# A nanobody against bacterial cytidine deaminase

Target, bacterial cytidine deaminase: MTRISDEEVKRLIAAATECREHAYAPYSRHTVGAAVLDGEGGIHAGCNIEFVTLQQTVHAERTAILKMVASGQRQLRAVAVVGPYSGIPCAECRQAIWEFACADPTVTVVSAPTDSEMELVELGEIYPRPYGPETKNIDPRDY

Starting nanobody, numbered sequentially along the chain: QVQLQESGGGLVQAGGSLRLSCAASGNSYDGSFLGWYRQAPGKEREFVAAITRRGIIVYADSVKGRFTISRDNAKNTVYLQMNSLKPEDTAVYYCASIIGGYWGQGTQVTVSS

Predicted complex (target, then binder):
Amino acid sequence: MTRISDEEVKRLIAAATECREHAYAPYSRHTVGAAVLDGEGGIHAGCNIEFVTLQQTVHAERTAILKMVASGQRQLRAVAVVGPYSGIPCAECRQAIWEFACADPTVTVVSAPTDSEMELVELGEIYPRPYGPETKNIDPRDY
Amino acid sequence: QVQLQESGGGLVQAGGSLRLSCAASGNSYDGSFLGWYRQAPGKEREFVAAITRRGIIVYADSVKGRFTISRDNAKNTVYLQMNSLKPEDTAVYYCASIIGGYWGQGTQVTVSS
Repeated sequence: MTRISDEEVKRLIAAATECREHAYAPYSRHTVGAAVLDGEGGIHAGCNIEFVTLQQTVHAERTAILKMVASGQRQLRAVAVVGPYSGIPCAECRQAIWEFACADPTVTVVSAPTDSEMELVELGEIYPRPYGPETKNIDPRDY
Repeated sequence: QVQLQESGGGLVQAGGSLRLSCAASGNSYDGSFLGWYRQAPGKEREFVAAITRRGIIVYADSVKGRFTISRDNAKNTVYLQMNSLKPEDTAVYYCASIIGGYWGQGTQVTVSS
């Protein structure tokens, strides 16, 4: 599998940055953007969406994934997160990313915080023993 | 959805210039990150340049310094100024919505030696 290029990283960050401007975060005042690269080279962007019932809040990574899936794509190759702090996804978002990683731990996660240096890590480094569709003998690409 | 209409392609001698235009219409999300891909005969489609509504620009390494992308948000139009053209720039150039996955029909650029 081809590692994502510097140009693809830049496009992901640009898409995430642009979508971050649409974040709905009146309760926390923290805005986050995200973008995912699908298996066909498409990019899907999202931002966090808060609700007054805070438990319903959707993280930027999740909204980007939902857009990818709603477009008919089932394979995620990379995710970029842009925000004020480290963009290493939380545990719930790591699980959501793994759902569409198609059991590939080398999916690239790009953390692009405004307060520090960009960081690239592999999904398997931050979620090393995943539970996922493959545990149930499911390949998302078949659905 | 976004509709994309390209213009400005043509035949030019090496060292010359062309300016491509792409007018976008449709929803705001799909139009927020517009750019260009190109495809030469027998090759895979490759990224050229893109620009967000807020002005974040990405270039492919092969065109840096020679091509300039810009946009006019009032017209929802992006422009690709192509200078110092080379025969290897010969391709069909496609306007694209980077985050929407929509493509124009393409415009031929031919650079003669």

Nothing here is measured: all structures and effects on binding are a model's predictions.

## CDR3 and CDR1 at the target's strand and helix

The first candidate changes CDR3 isoleucine 99 to leucine, which is predicted to help binding. Ile99 only grazes the target's Ala15, Ile43 and Ala45, whereas Leu99 packs against the strand residues Ile43 and Ala45, probably because its branching fits this nonpolar patch better. The binder's Ile98 also settles against Ile43, although its Arg54 loses a salt bridge to the target's Glu18. This candidate becomes the parent.

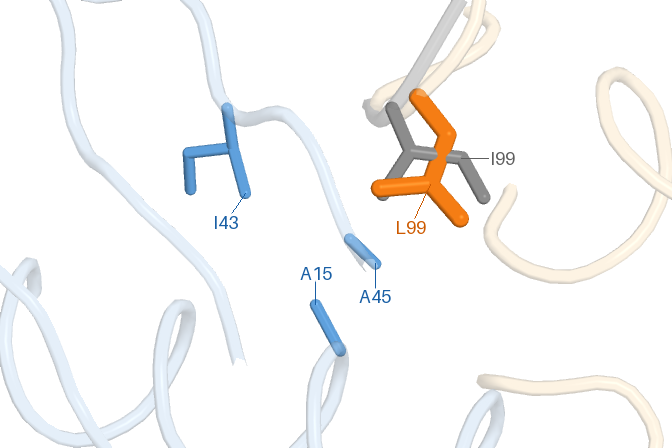
Isoleucine 99 to leucine beside Ala15, Ile43 and Ala45, with the old side chain gray, the new one orange and target residues blue. In every panel, a dashed line is a polar contact in that particular model; a bond that most other predictions lack is treated as absent in the text.

Changing CDR1 serine 32 to leucine produces much looser predicted binding than the parent's. Ser32 brushes the target's Glu18, while Leu32 finds no stable contact, and the binder's Asp61 ends up near the like-charged target Glu7. These small shifts do not fully explain the drop, and the parent stays.

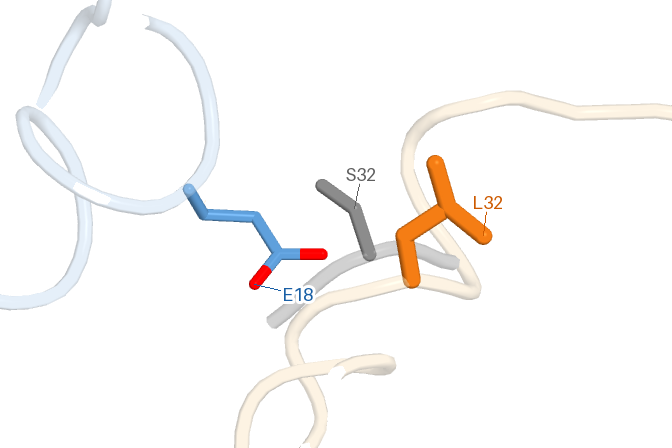
Serine 32 to leucine near the target's Glu18.

In silico, CDR3 isoleucine 98 to arginine should sharply lower affinity. Ile98 rests on the target's Ile43, but with arginine the model cannot place the binder reliably. A positive charge near the target's Arg11 is a plausible cause. The substitution is dropped.

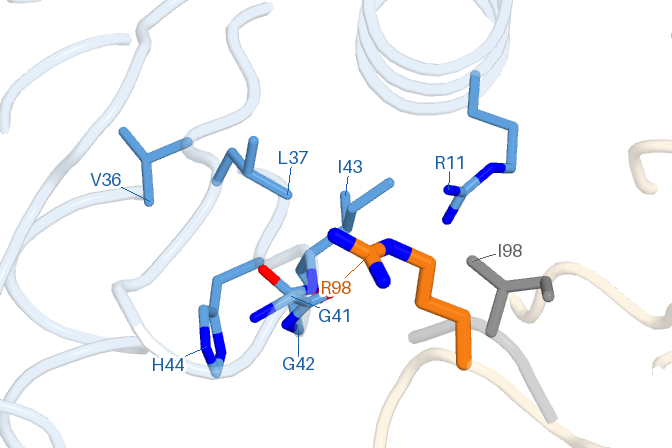
Isoleucine 98 to arginine, overlaid on the parent's pose, with target residues including Arg11, Ile43 and His44.

## CDR2 on the helix and CDR3 on the strand

The next candidate makes three CDR2 substitutions: threonine 52 to tyrosine, arginine 53 to serine and valine 58 to aspartate. Predicted binding worsens greatly, and no dependable pose emerges. In the parent, Thr52 packs on the target's Ala14 and Glu18 and hydrogen-bonds to Glu18, Arg53 grazes Glu18, and Val58 lies against Lys10 and Arg11. Tyrosine may be too large and aspartate may forfeit nonpolar packing, but the effects cannot be separated. The parent stays.

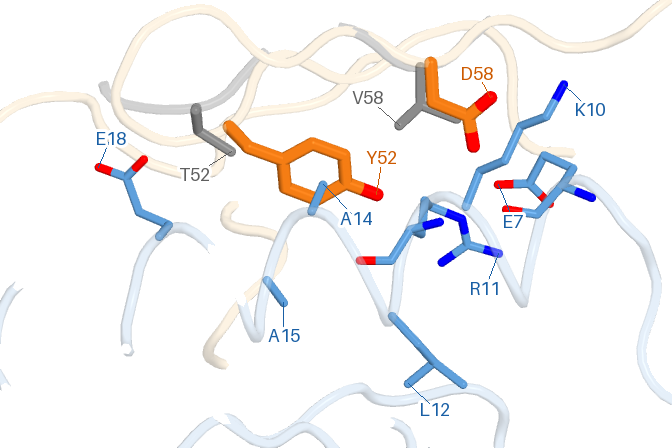
Threonine 52 to tyrosine and valine 58 to aspartate, overlaid on the parent's pose, with target Lys10, Arg11, Ala14 and Glu18.

Expected affinity after CDR3 leucine 99 to arginine is greatly reduced. Leucine's packing on the target's Ile43 and Ala45 gives way to an uncertain binding mode, probably because this nonpolar patch poorly accommodates a long, charged side chain. Leu99 is kept.

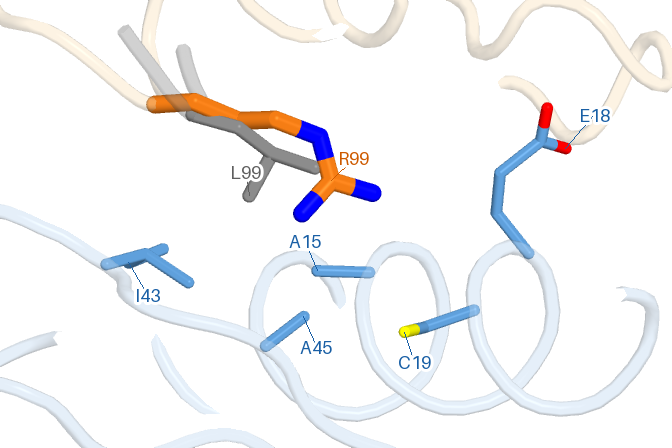
Leucine 99 to arginine, with target residues including Ala15, Ile43 and Ala45.

## Position 29 and the loops along the helix

Tyrosine 29 to phenylalanine in CDR1, together with threonine 52 to alanine, is predicted to hurt binding badly, and the complex cannot be modelled with confidence. The parent's Tyr29 hydrogen-bonds to the backbone of the target's Ala45 and packs on Lys67, while its Thr52 hydrogen-bonds to Glu18. Each substitution removes a hydroxyl, so either could be responsible. Neither is kept.

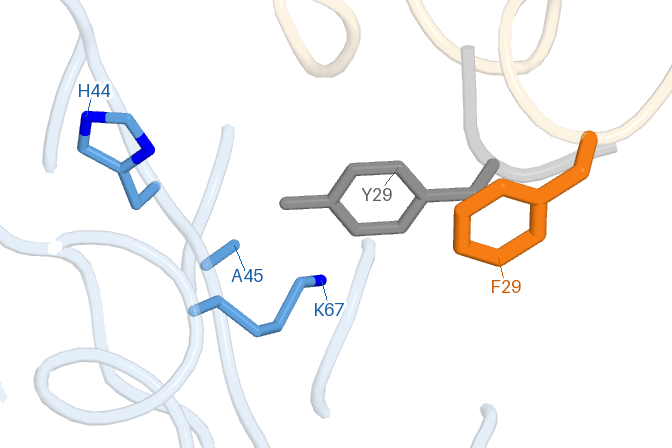
Tyrosine 29 to phenylalanine beside the target's His44, Ala45 and Lys67.

Combining tyrosine 29 to leucine, isoleucine 56 to valine and isoleucine 98 to histidine produces far looser computed binding, with no settled pose. Leucine cannot supply tyrosine's hydrogen bond to the target's Ala45. Valine shortens a CDR2 side chain that packs on the target's Ala14 and Thr17, and histidine puts a polar ring where isoleucine meets Ile43. Any of these may contribute, and the parent stays.

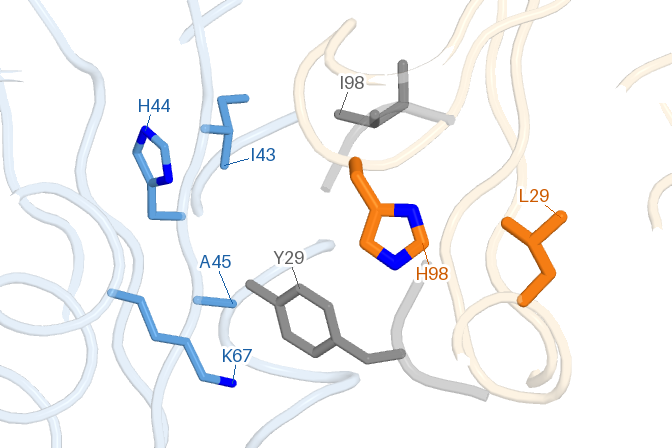
Tyrosine 29 to leucine and isoleucine 98 to histidine, overlaid on the parent's pose, with target Ile43, His44, Ala45 and Lys67.

In the model, serine 32 to asparagine, phenylalanine 33 to leucine and arginine 54 to tyrosine should together lower affinity steeply, and they leave the binder's placement unresolved. The parent's Ser32 contributes little contact, but its Phe33 covers the target's Arg11, Ala14 and Ala15. Its Arg54 packs on Glu18 and Glu21, bonds to Glu18 through its backbone and now pairs with Glu21. Losing the broad ring or the charge could matter. All three substitutions are dropped.

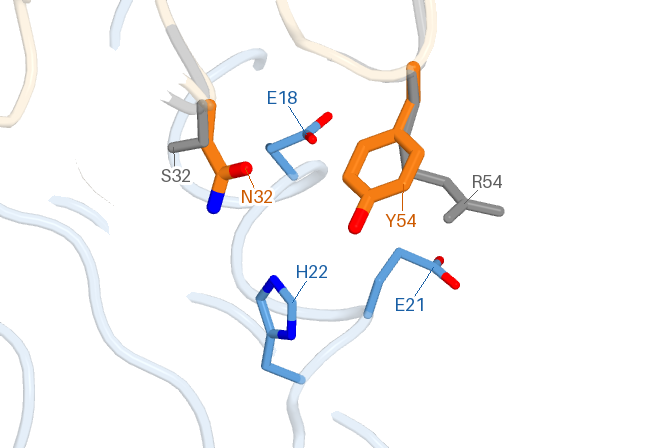
Serine 32 to asparagine and arginine 54 to tyrosine, overlaid on the parent's pose, with target Glu18, Glu21 and His22.

With tyrosine 29 to aspartate, threonine 52 to isoleucine and isoleucine 56 to valine, the predicted verdict on binding is much worse. No trustworthy pose is found. Aspartate lacks the ring that lies on the target's Lys67, isoleucine lacks the hydroxyl that meets Glu18, and valine has less reach toward Ala14 and Thr17. No single cause stands out, and the parent stays.

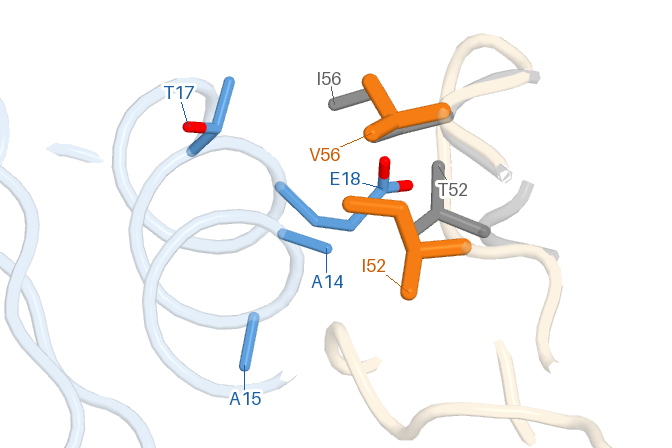
Threonine 52 to isoleucine and isoleucine 56 to valine, overlaid on the parent's pose, with target Ala14, Ala15, Thr17 and Glu18.

Predicted affinity after tyrosine 29 to serine alone is reduced. Serine keeps a hydroxyl but holds neither the target's Ala45 backbone nor Lys67, and the binder's Ile98 slips off Ile43. Tyrosine's length and ring therefore seem to matter, so it is retained.

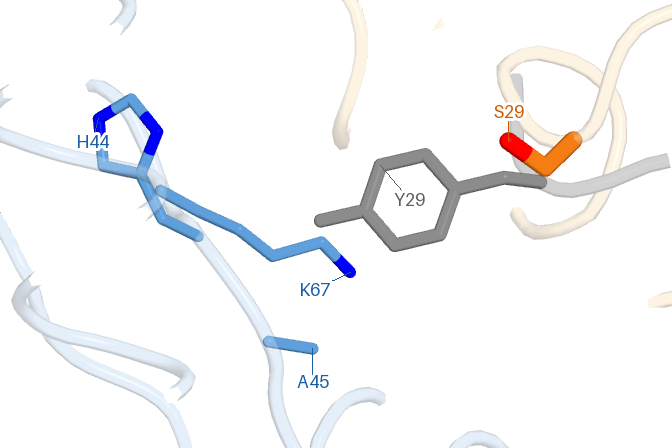
Tyrosine 29 to serine beside the target's His44, Ala45 and Lys67.

## Around the target's Arg11 and Glu18

Arginine 53 to tyrosine, paired with isoleucine 98 to glutamate, is predicted to help binding. Tyr53 only skims the target's Glu18, as arginine does. Glu98 trades packing on Ile43 for a salt bridge with the target's Arg11, and the binder's Arg54 regains its bridge to Glu18. Charge pairing at 98 would fit the earlier result with arginine there, though neither substitution is tested alone. This becomes the parent.

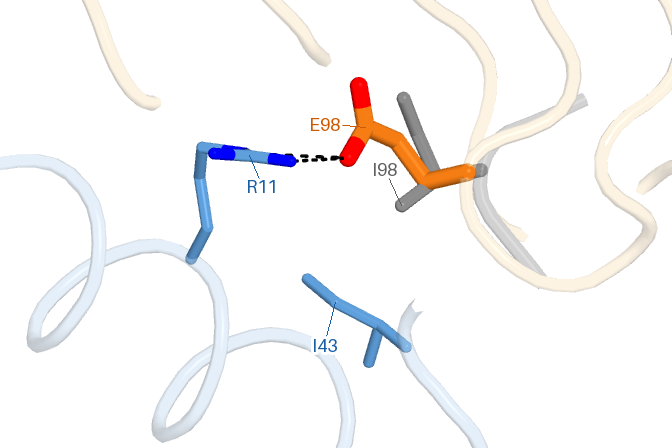
Isoleucine 98 to glutamate, with the target's Arg11 and Ile43.

Glycine 31 to leucine, serine 32 to leucine and arginine 54 to serine together produce tighter predicted binding. Position 31 makes no lasting target contact before or after, while Leu32 now packs on the target's Glu18. Ser54 gives up arginine's packing and salt bridge, but keeps the backbone hydrogen bond to Glu18 and adds one from its side chain. Since Leu32 alone fares badly in an earlier parent, its effect seems to depend on its surroundings, perhaps on the smaller residue at 54. All three carry forward.

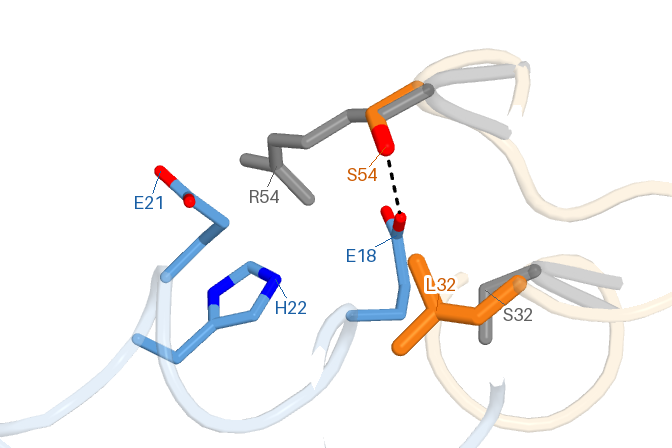
Arginine 54 to serine and serine 32 to leucine, with the target's Glu18, Glu21 and His22.

In silico, threonine 52 to asparagine with tyrosine 53 to asparagine should lower affinity. Asn52 hydrogen-bonds to the backbone of the target's Ala14 and still rests on Glu18, but loses threonine's packing on Ala14 and its bond to Glu18. Asn53 gains packing and a backbone hydrogen bond with Glu18, which apparently do not compensate. The parent stays.

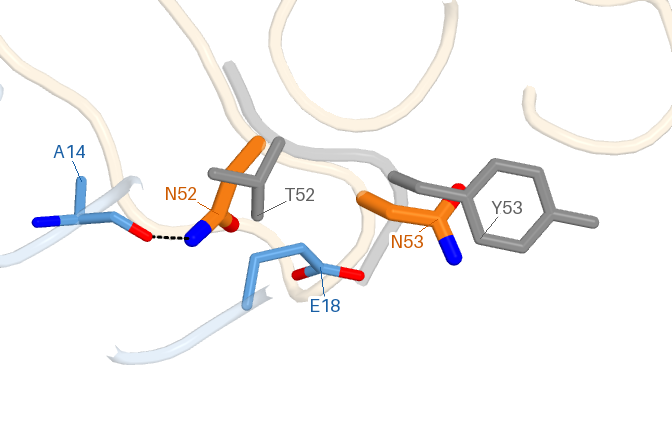
Threonine 52 and tyrosine 53 each to asparagine, beside the target's Ala14 and Glu18.

For serine 54 to threonine, isoleucine 56 to tyrosine and glutamate 98 to tyrosine, modelled binding worsens sharply and the pose becomes uncertain. Tyr98 cannot form glutamate's salt bridge with the target's Arg11. The added bulk at 54 and 56 may also crowd the helix around Ala14, Thr17 and Glu18. None is kept.

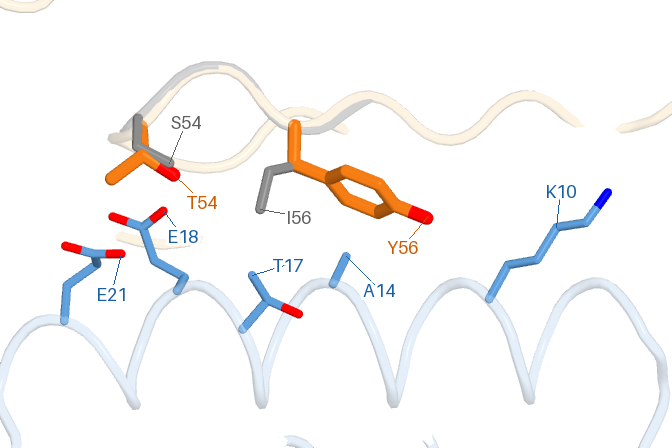
Isoleucine 56 to tyrosine and serine 54 to threonine, overlaid on the parent's pose, with target residues including Ala14, Thr17 and Glu18.

Computed affinity after threonine 52 to valine and tyrosine 53 to isoleucine is reduced. Valine has threonine's shape and still packs on the target's Ala14 and Glu18, but cannot hydrogen-bond to Glu18. Ile53 gains packing on Glu18, while the binder's Ser54 loses its backbone bond to it. The lost hydrogen bonds are a likely explanation, and the parent stays.

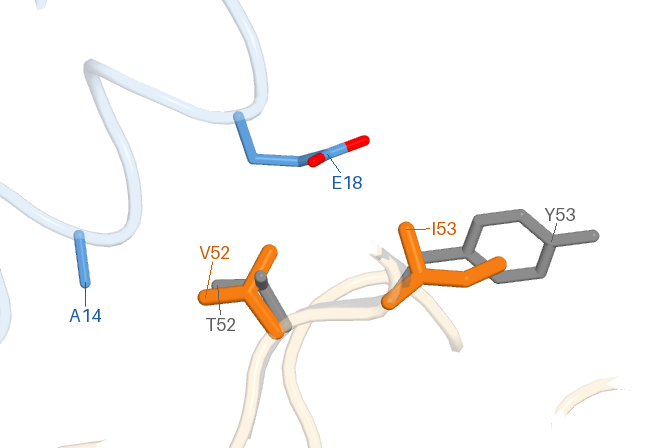
Threonine 52 to valine and tyrosine 53 to isoleucine, beside the target's Ala14 and Glu18.

## What the target wants from a binder

The best design carries Leu31, Leu32, Tyr53, Ser54, Glu98 and Leu99. It has a confidently modelled interface and is predicted to bind far better than the starting nanobody.

Final sequence: QVQLQESGGGLVQAGGSLRLSCAASGNSYDLLFLGWYRQAPGKEREFVAAITYSGIIVYADSVKGRFTISRDNAKNTVYLQMNSLKPEDTAVYYCASELGGYWGQGTQVTVSS

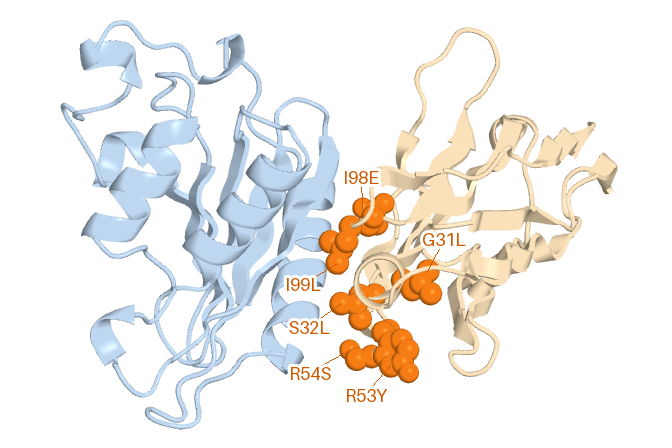
The final complex, with the target pale blue, the binder pale orange and side chains that differ from the start as orange spheres.

Along the target's helix, the predictions favor hydrogen-bond donors for Glu18, supplied by the binder's Thr52 and Ser54, with Leu32 packed alongside. The target's Arg11 suits an acidic partner at binder position 98 and also hydrogen-bonds to framework Tyr37. The binder's Phe33, Phe47, Ile56 and Val58 provide nonpolar cover from Glu7 to Thr17, though none is varied alone.

At the target's strand, the predictions favor leucine at binder position 99, against Ile43 and Ala45, and tyrosine at 29, reaching the Ala45 backbone and nearby Lys67. They disfavor arginine at 98 or 99, shortening Tyr29, and leucine at 32 without the accompanying changes. Every candidate that replaces Thr52 also fares worse, always alongside other substitutions, so the predictions support keeping a small hydroxyl side chain there.